A nanobody against Protein SCO1/2 from Acetobacteraceae

The starting design is a nanobody (VHH) of 119 residues that meets Protein SCO1/2 from Acetobacteraceae with all three CDR loops and part of its framework. Every structure and binding effect described here comes from computation, and none from experiment. Residues are numbered sequentially along each chain, without an antibody numbering scheme.

Target, possibly one domain of the protein: MNRRAFVKAGLAAAAAPLALPLTAQTATFTSRGANYFTDAVVTTHEGRQARFYTDLLKNRRVIINFVFVGCTDICDSVTQNLVAVQELLGDRVGRDIFMYSISLLPDFDTPEVLKDYAERFAVKPGWSFLTGQPAEIDLLRWRLGFADIDPERDANIFEHAAMLRIGEERLDRWAMAAALLAPESLVGTINRVLPPPRAL

Starting nanobody: QVQLVESGGGLVQAGGSLRLSCGASGTLSELNVVGWYRQASGKQRELVASITSKGRASYADSVKGRFTISRDNAKNTVYLQMNSLKPEDTAVYYCKALLSDSSSYELYWGQGTQVTVSS

Co-folded model of the target and the binder:
């Protein structure tokens, strides 16, 4: 359900609001929802289907990158780097942070191919590798900000493998980071965007 | 223009073998990841085998142990050796490849080659 934002909250029952045109809509920390991030059905490397926004993104804290198995230089380096990040984050991954690696070439990256890939790097629970329909994945890539307005640069799929998207969906709070930064630097950025839960 | 060119299809008796080839026309584009797909009449196209630029191969369960994908980077060519062919392997076989040059990476389909396995 979309919330209407009023610049002058609480005036709907007051005399002045009786003539209230909405003069401006103020955007605050509100989620963009399924209409923006799409509910494309994806399949995990373990063979499970999920709706991207509803099941994987909504009300979650996430680290997202793009990958394809045939990309053996940069993608393997990024995946290895993210293994170190997962280790440093420890039990947070699978509890309050979820990691998703989305295939850039889903026609080649079947769930079985992605499962073999995840096993080769000893990926731990809380990190899912996702495949799906090519056109839906490509739209998702654009909506997650893994895109370039220059068509020649956007056509270079290796450029999309070099970035991480870090965010809390509910708050519409997102950052991009270069995926090959030192793992400790990435965890610093992650902790700034996704502070550890308050609980001693 | 760059095209993927398949060859090696044909009619074969059950239990026989065929070798398919996939190459890029022109000398400027290099094969990166390559997949062989097949489409039987009335069915959806399915991935049969794929191979990375460094030679890591992957196979559909239905063909494991019978089909072998390989590449010759000097010839810019990928092969699908199909052994112990069965009538259910009858399909149009398509090569799909990520082609790269100094300025771009693009996905291409070949035109397809018919494989018919008679009983």
């Amino acid at each position: 359900m979309n919330r209407r934002a009023f610049v002058k909250a609480g005036l709907a029952a007051a005399a002045a609001p009786l003539a209230l045109p909405l003069t401006a809509q103020t955007a605050t920390f509100t989620s963009r929802g399924a209409n923006y991030f799409t509910d494309a059905v994806v399949t995990t490397h373990e063979g499970r289907q999920a709706r991207f926004y509803t099941d994987l993104l909504k009300n979650r804290r996430v680290i997202i990158n793009f990958v394809f198995v045939g990309c053996t230089d940069i993608c393997d380096s990024v995946t290895q780097n993210l293994v170190a990040v997962q280790e440093l984050l420890g039990d947070r991954v699978g509890r309050d942070i979820f990691m998703y690696s989305i295939s850039l070439l889903p026609d080649f990256d079947t769930p079985e191919v992605l499962k073999d890939y995840a096993e080769r790097f000893a990926v731990k629970p809380g990190w899912s590798f996702l495949t799906g329909q090519p056109a839906e994945i490509d739209l998702l890539r654009w909506r997650l900000g893994f895109a370039d307005i220059d068509p020649e640069r956007d056509a270079n799929i290796f450029e999309h493998a070099a970035m991480l998207r870090i965010g809390e969906e509910r708050l519409d709070r997102w950052a991009m980071a270069a995926a090959l930064l030192a793992p400790e630097s990435l965890v610093g950025t992650i902790n700034r965007v996704l502070p550890p839960p308050r609980a001693l | 223009q760059v095209q993927l060119v398949e060859s090696g299809g044909g009619l074969v008796q059950a239990g026989g073998s065929l070798r398919l080839s996939c190459g890029a026309s022109g000398t400027l584009s290099e094969l990166n990841v390559v997949g062989w797909y097949r489409q039987a009449s009335g069915k959806q196209r399915e991935l049969v085998a794929s191979i990375t630029s460094k030679g890591r191969a992957s196979y559909a369960d239905s063909v494991k142990g019978r089909f072998t994908i390989s590449r010759d980077n000097a010839k810019n060519t990928v092969y699908l050796q199909m052994n112990s062919l069965k009538p259910e392997d009858t399909a149009v076989y398509y090569c799909k490849a990520l082609l790269s040059d100094s300025s771009s990476y693009e996905l291409y389909w070949g035109q397809g080659t018919q494989v018919t396995v008679s009983s």

The binder's Val33 in CDR1, Leu47 in the framework and Lys96 in CDR3 gather around Phe108, in a loop of the target. Lys96 also forms a salt bridge with the target's Asp107, whose backbone is hydrogen-bonded to framework Tyr37. Further along CDR3, Leu98 lies against the target's Phe68 and Ile157, Tyr105 against Phe158, and Leu107 against Leu105.

In CDR2, Thr52 rests on the target's Gly70, while Lys54 touches Thr72 and pairs with Asp73. The binder's Arg56 reaches a target helix, where it forms a salt bridge with Asp116 and lies against the similarly charged Arg120. Framework Asp61 also sits near a like charge, the target's Glu112. Each variant below carries one swap in the binder and is compared with the parent, meaning the best design up to that point.

The swap p.Val33Leu is computed to be favorable. Valine at this CDR1 position touches only the target's Phe108, whereas leucine, one carbon longer, also reaches Phe68 and Gly70. Elsewhere, the binder's Leu47 gains the target's Thr110, and Thr52 replaces Lys54 against Thr72. The longer nonpolar side chain probably fills the space between the two target loops more completely. This variant becomes the parent.

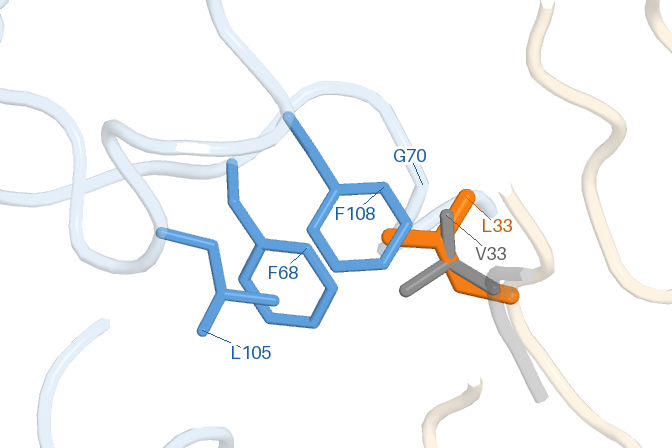
The swap p.Val33Leu, with the old side chain in gray, the new one in orange, and the target's Phe68, Gly70, Leu105 and Phe108 in blue. Dashes in these pictures mark polar contacts in a single prediction; the text goes by what most predictions agree on, which may be fewer bonds.

With p.Lys96Phe in CDR3, computed binding goes down sharply. Lysine supplies both a charge for the target's Asp107 and a hydrocarbon stem for Phe108. Phenylalanine cannot form the salt bridge, which is a plausible cause, but the variant has no reliable pose in which to check its contacts.

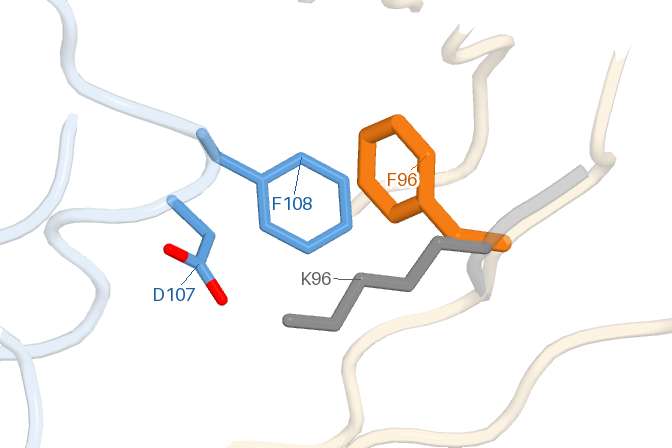
The swap p.Lys96Phe laid onto the parent's pose, with the target's Asp107 and Phe108.

The swap p.Leu33His is computed to be unfavorable. Histidine keeps the target's Phe108, touches Leu105 and hydrogen-bonds to the backbone of Val69, but gives up Phe68 and Gly70. The binder shifts, so that its Leu47 leaves the target's Phe108 and Thr110, Ser50 moves onto Phe108, and Arg56 pairs with Asp116. The new polar contacts apparently do not repay the loss of leucine's nonpolar fit.

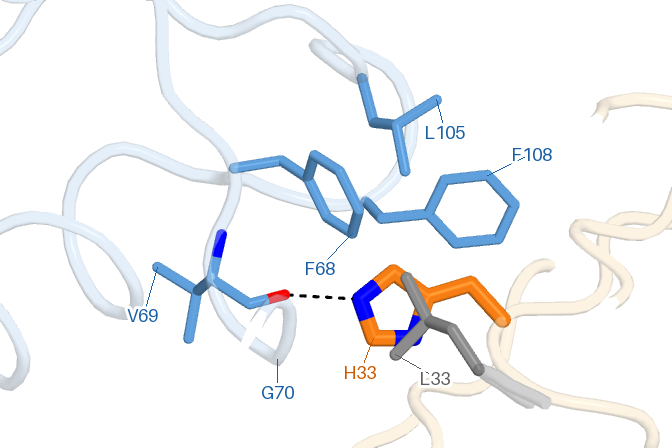
The swap p.Leu33His, with the target's Phe68, Val69, Gly70, Leu105 and Phe108.

Computed binding is essentially unchanged by p.Lys96Arg. Like lysine, arginine forms a salt bridge with the target's Asp107 and lies against Phe108. This suggests that the position needs a positive charge on a long stem, and that either basic group will serve. The parent keeps its lysine.

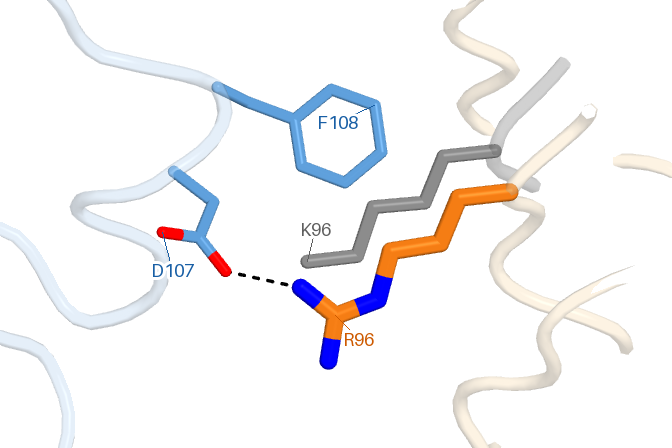
The swap p.Lys96Arg, with the target's Asp107 and Phe108.

For p.Val34Trp in CDR1, computed binding goes down. Both valine and tryptophan only graze the target's Phe108, and in the variant the neighboring Leu33 loses contact with the target's Phe68. This position usually points into a nanobody's core, so a different side chain may act indirectly, by disturbing the support for CDR1.

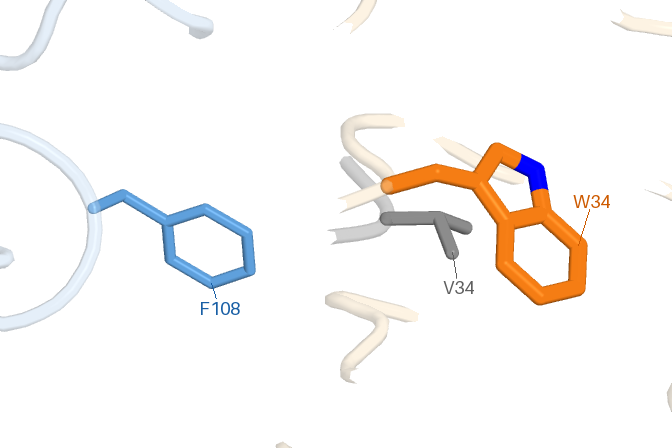
The swap p.Val34Trp, with the target's Phe108.

Computed binding goes up with p.Arg56Tyr. In the current parent, this CDR2 arginine lies against the target's Arg120 and no longer shows its starting salt bridge to Asp116. Tyrosine keeps the contact with Arg120 without the repulsion, and an aromatic ring is a good general partner for a guanidinium group. Nearby, the binder's Thr52 gains the target's Val69, Ser53 hydrogen-bonds to Thr72, and Lys54 returns to Thr72. Charge relief and a better seated CDR2 probably both contribute. The new parent carries p.Val33Leu + p.Arg56Tyr.

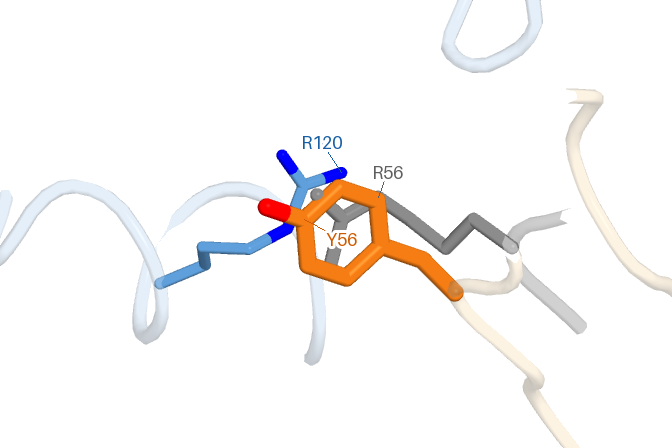
The swap p.Arg56Tyr, with the target's Arg120.

The swap p.Asp101Thr is computed to be neutral. Neither residue at this CDR3 position makes a lasting contact with the target, so removing the charge presumably alters little at the interface. The parent stays as it is.

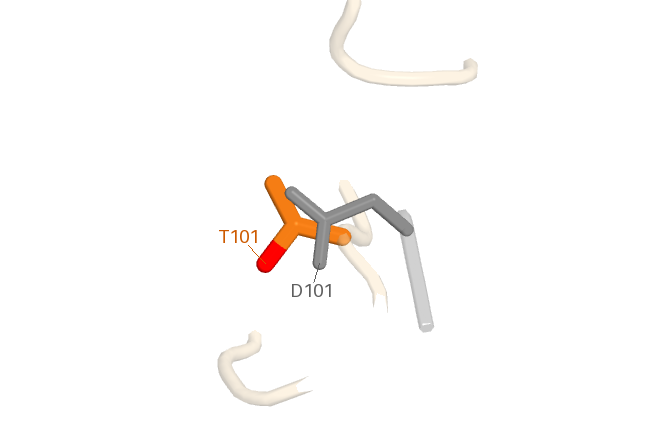
The swap p.Asp101Thr, with no target residue near enough to be drawn.

At the end of CDR1, p.Gly35Leu is computed to be strongly unfavorable. Glycine only brushes the target's Phe108, and the leucine variant cannot be placed on the target with confidence. Glycine's lack of a side chain may be what leaves room for the target's ring, in which case leucine would crowd it.

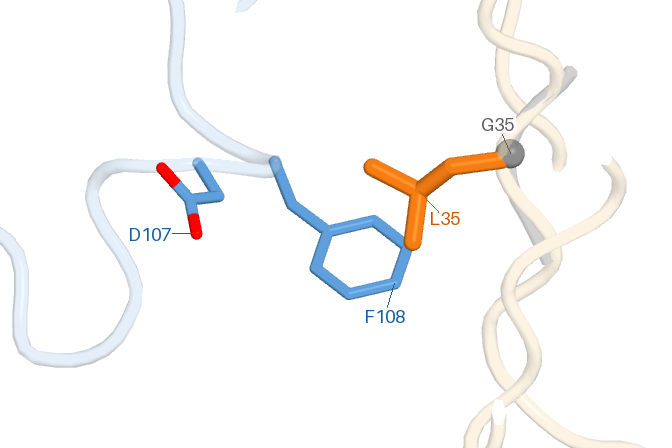
The swap p.Gly35Leu laid onto the parent's pose, with the target's Asp107 and Phe108.

With p.Ser58Thr in CDR2, computed binding drops steeply. In the parent, serine sits against the target's Val113 and hydrogen-bonds to Asp116 on the same helix. Threonine keeps Val113 but loses the hydrogen bond, although it too has a hydroxyl. The binder's Thr52 also leaves the target's Val69, Ser53 loses its bond to Thr72, and Asp61 is no longer close to Glu112. The added methyl may keep the hydroxyl from pointing at Asp116, unsettling the rest of CDR2.

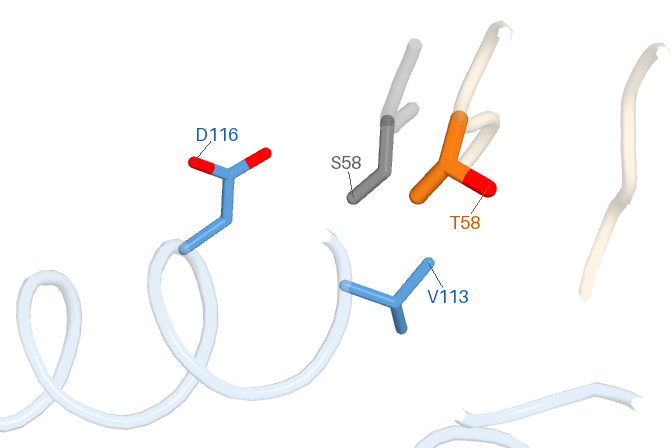
The swap p.Ser58Thr, with the target's Val113 and Asp116.

The swap p.Leu33Glu is computed to be highly unfavorable. Glutamate still touches the target's Phe68 and Phe108, and trades Gly70 for Leu105. The pose shifts, and as with histidine, the binder's Leu47 leaves the target's Phe108 and Thr110 while Ser50 moves onto Phe108. Placing a carboxylate among nonpolar side chains, with no positive partner on the target, is likely to cost more than these contacts return.

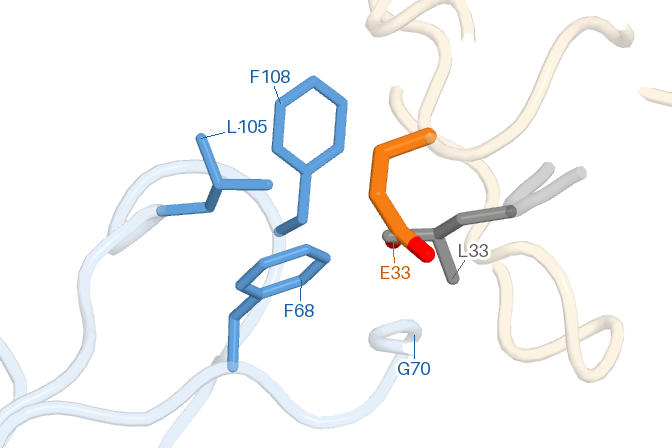
The swap p.Leu33Glu, with the target's Phe68, Gly70, Leu105 and Phe108.

Computed binding goes far down with p.Tyr56Gly. Glycine has nothing to set against the target's Arg120, and the contacts that the binder's Thr52, Ser53 and Lys54 gained alongside tyrosine disappear. Lys96 fits more closely against the target's Asp107, evidently without compensating. Glycine is as uncharged as tyrosine, so the ring itself appears to matter.

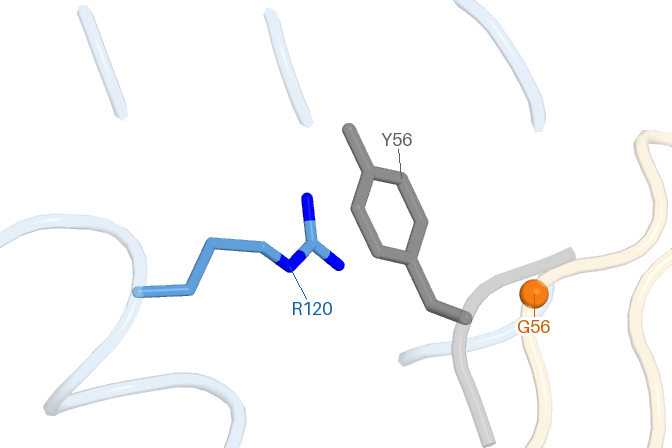
The swap p.Tyr56Gly, with the target's Arg120.

For p.Val34Lys, the computed effect is severely unfavorable. Valine makes only a glancing contact with the target's Phe108, and the lysine variant has no dependable pose, so contacts do not explain the result. A charge at a normally inward-facing position could disturb CDR1 even more than tryptophan's bulk does.

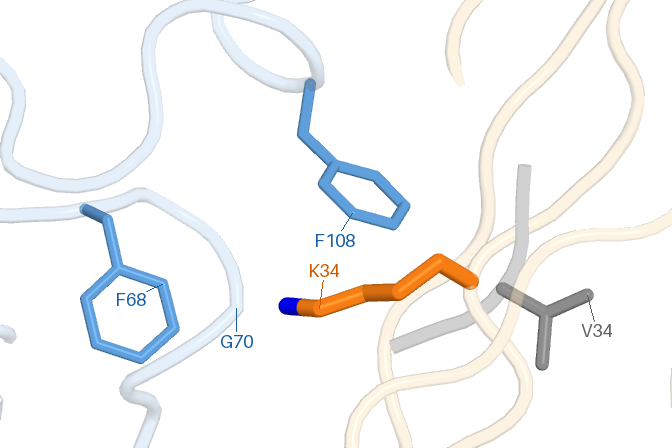
The swap p.Val34Lys laid onto the parent's pose, with the target's Phe68, Gly70 and Phe108.

In CDR3, p.Leu98Asn sends computed binding sharply down. The parent's leucine rests on the target's Phe68, whereas the asparagine variant does not settle into a clear pose. A polar amide may be poorly suited to this nonpolar neighborhood, though without a pose that remains a guess.

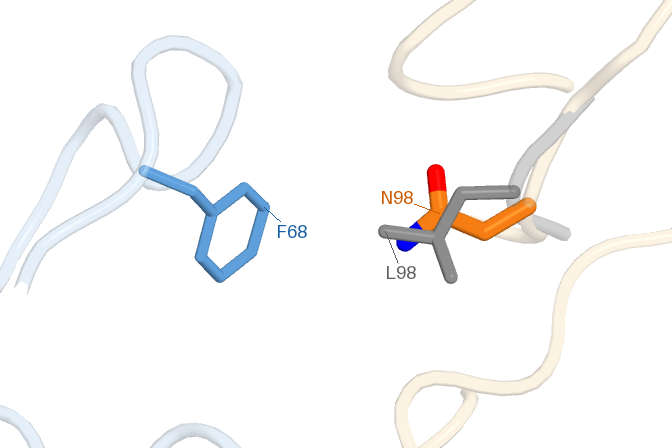
The swap p.Leu98Asn laid onto the parent's pose, with the target's Phe68.

The swap p.Ser58Gly is computed to be very unfavorable. It removes the side chain that touches the target's Val113 and bonds to Asp116, and no trustworthy pose results. Together with the threonine variant, this suggests that the site needs a hydroxyl and has little room for anything more.

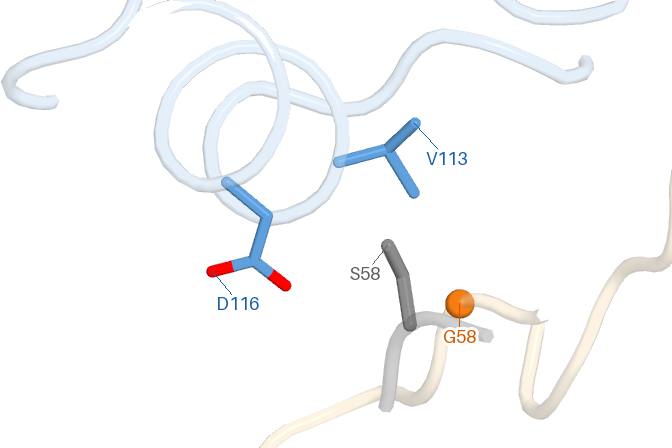
The swap p.Ser58Gly, with the target's Val113 and Asp116.

Made again, now in the parent carrying Tyr56, p.Lys96Phe lowers computed binding by a wide margin. This time a pose is available, though shifted. Phenylalanine touches the target's Phe108, but the salt bridge to Asp107 is gone, and the binder's Thr52 and Leu98 lose Val69 and Phe68, respectively. Since arginine is tolerated here, the missing positive charge is the likeliest cause.

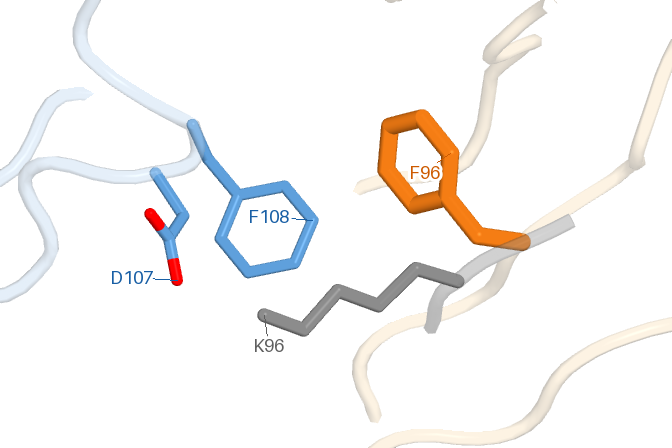
The swap p.Lys96Phe, with the target's Asp107 and Phe108.

With p.Tyr56Leu, computed binding falls a long way. Leucine scarcely reaches the target's Arg120. The binder's Thr52, Ser53 and Ser58 lose their respective contacts with Val69, Thr72 and Val113, although Tyr37 draws closer to Asp107. A branched aliphatic group seems to be no substitute for a long, flat ring beside the target's arginine.

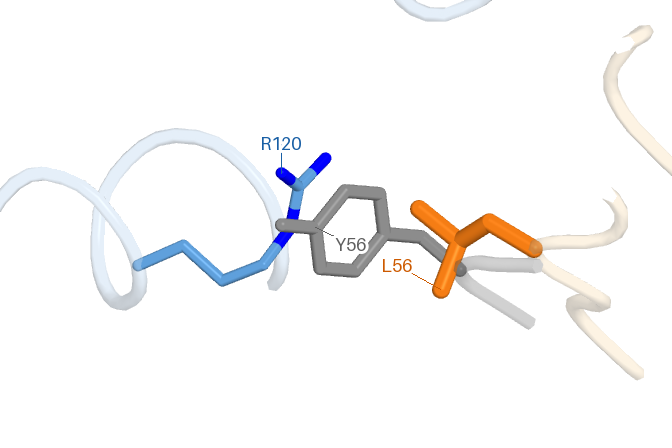
The swap p.Tyr56Leu, with the target's Arg120.

Computed binding holds roughly steady with p.Ala57His. Alanine and histidine alike make only marginal contact with the target's Asp116. Although this CDR2 position lies between two sensitive ones, its side chain probably points away from the interface. The parent keeps alanine.

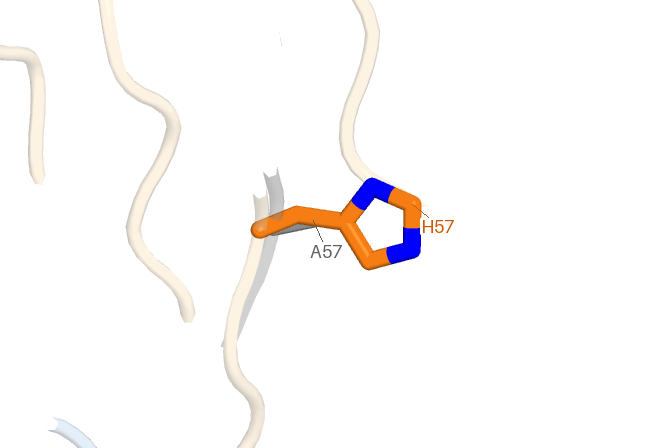
The swap p.Ala57His, with no target residue near enough to be drawn.

The swap p.Leu98Ala is computed to be favorable. Alanine gives up leucine's contact with the target's Phe68 and makes no lasting contact of its own. However, the binder's Tyr105 now spreads over the target's Phe68, Leu105 and Ile157 as well as Phe158. The smaller residue seems to make room for this ring to cover the nonpolar patch. Asparagine's poor result is therefore more plausibly due to its polar amide than to the loss of leucine. This variant becomes the parent.

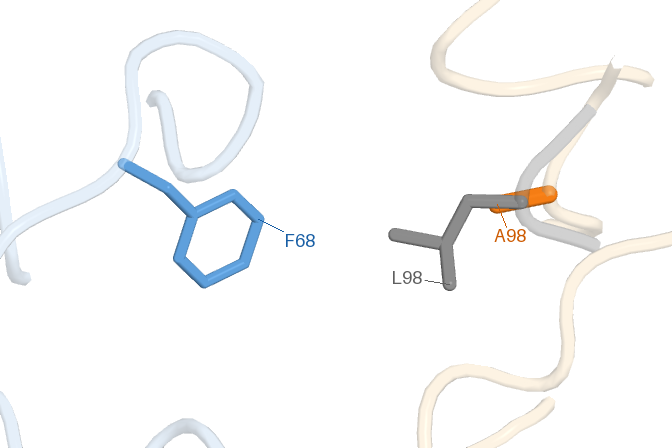
The swap p.Leu98Ala, with the target's Phe68.

The best design overall is p.Val33Leu + p.Arg56Tyr + p.Leu98Ala. Its computed binding is far above that of the starting design, and its interface is predicted with confidence.

Final nanobody: QVQLVESGGGLVQAGGSLRLSCGASGTLSELNLVGWYRQASGKQRELVASITSKGYASYADSVKGRFTISRDNAKNTVYLQMNSLKPEDTAVYYCKAALSDSSSYELYWGQGTQVTVSS

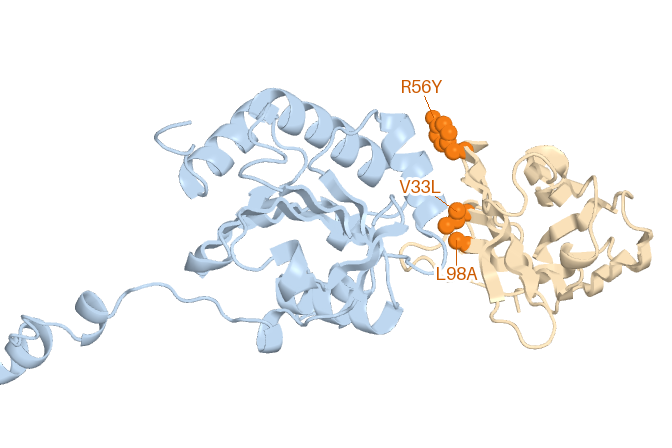
The whole final complex, with the target in pale blue, the binder in pale orange, and the side chains changed from the start as orange spheres.

Around the target's Phe108, the predictions favor a nonpolar leucine at binder position 33, glycine at 35, and a long basic side chain at 96, either lysine or arginine, to pair with Asp107. Valine is preferred at the supporting position 34. Along the target helix, they favor tyrosine at 56 against Arg120 and serine at 58 for Val113 and Asp116. At the patch formed by the target's Phe68, Leu105, Ile157 and Phe158, they favor a small alanine at 98, which appears to let the binder's Tyr105 make the contact. The binder's Tyr37, Leu47 and residues 52 to 54 also contribute contacts but remain untested, while positions 57 and 101 tolerate the swaps tried.

The predictions disfavor polar or charged residues at 33, a bulky or charged one at 34, added bulk at 35, loss of the positive charge at 96, and an amide at 98. They also argue against a like charge, glycine or leucine facing the target's Arg120, and against even small departures from serine at 58.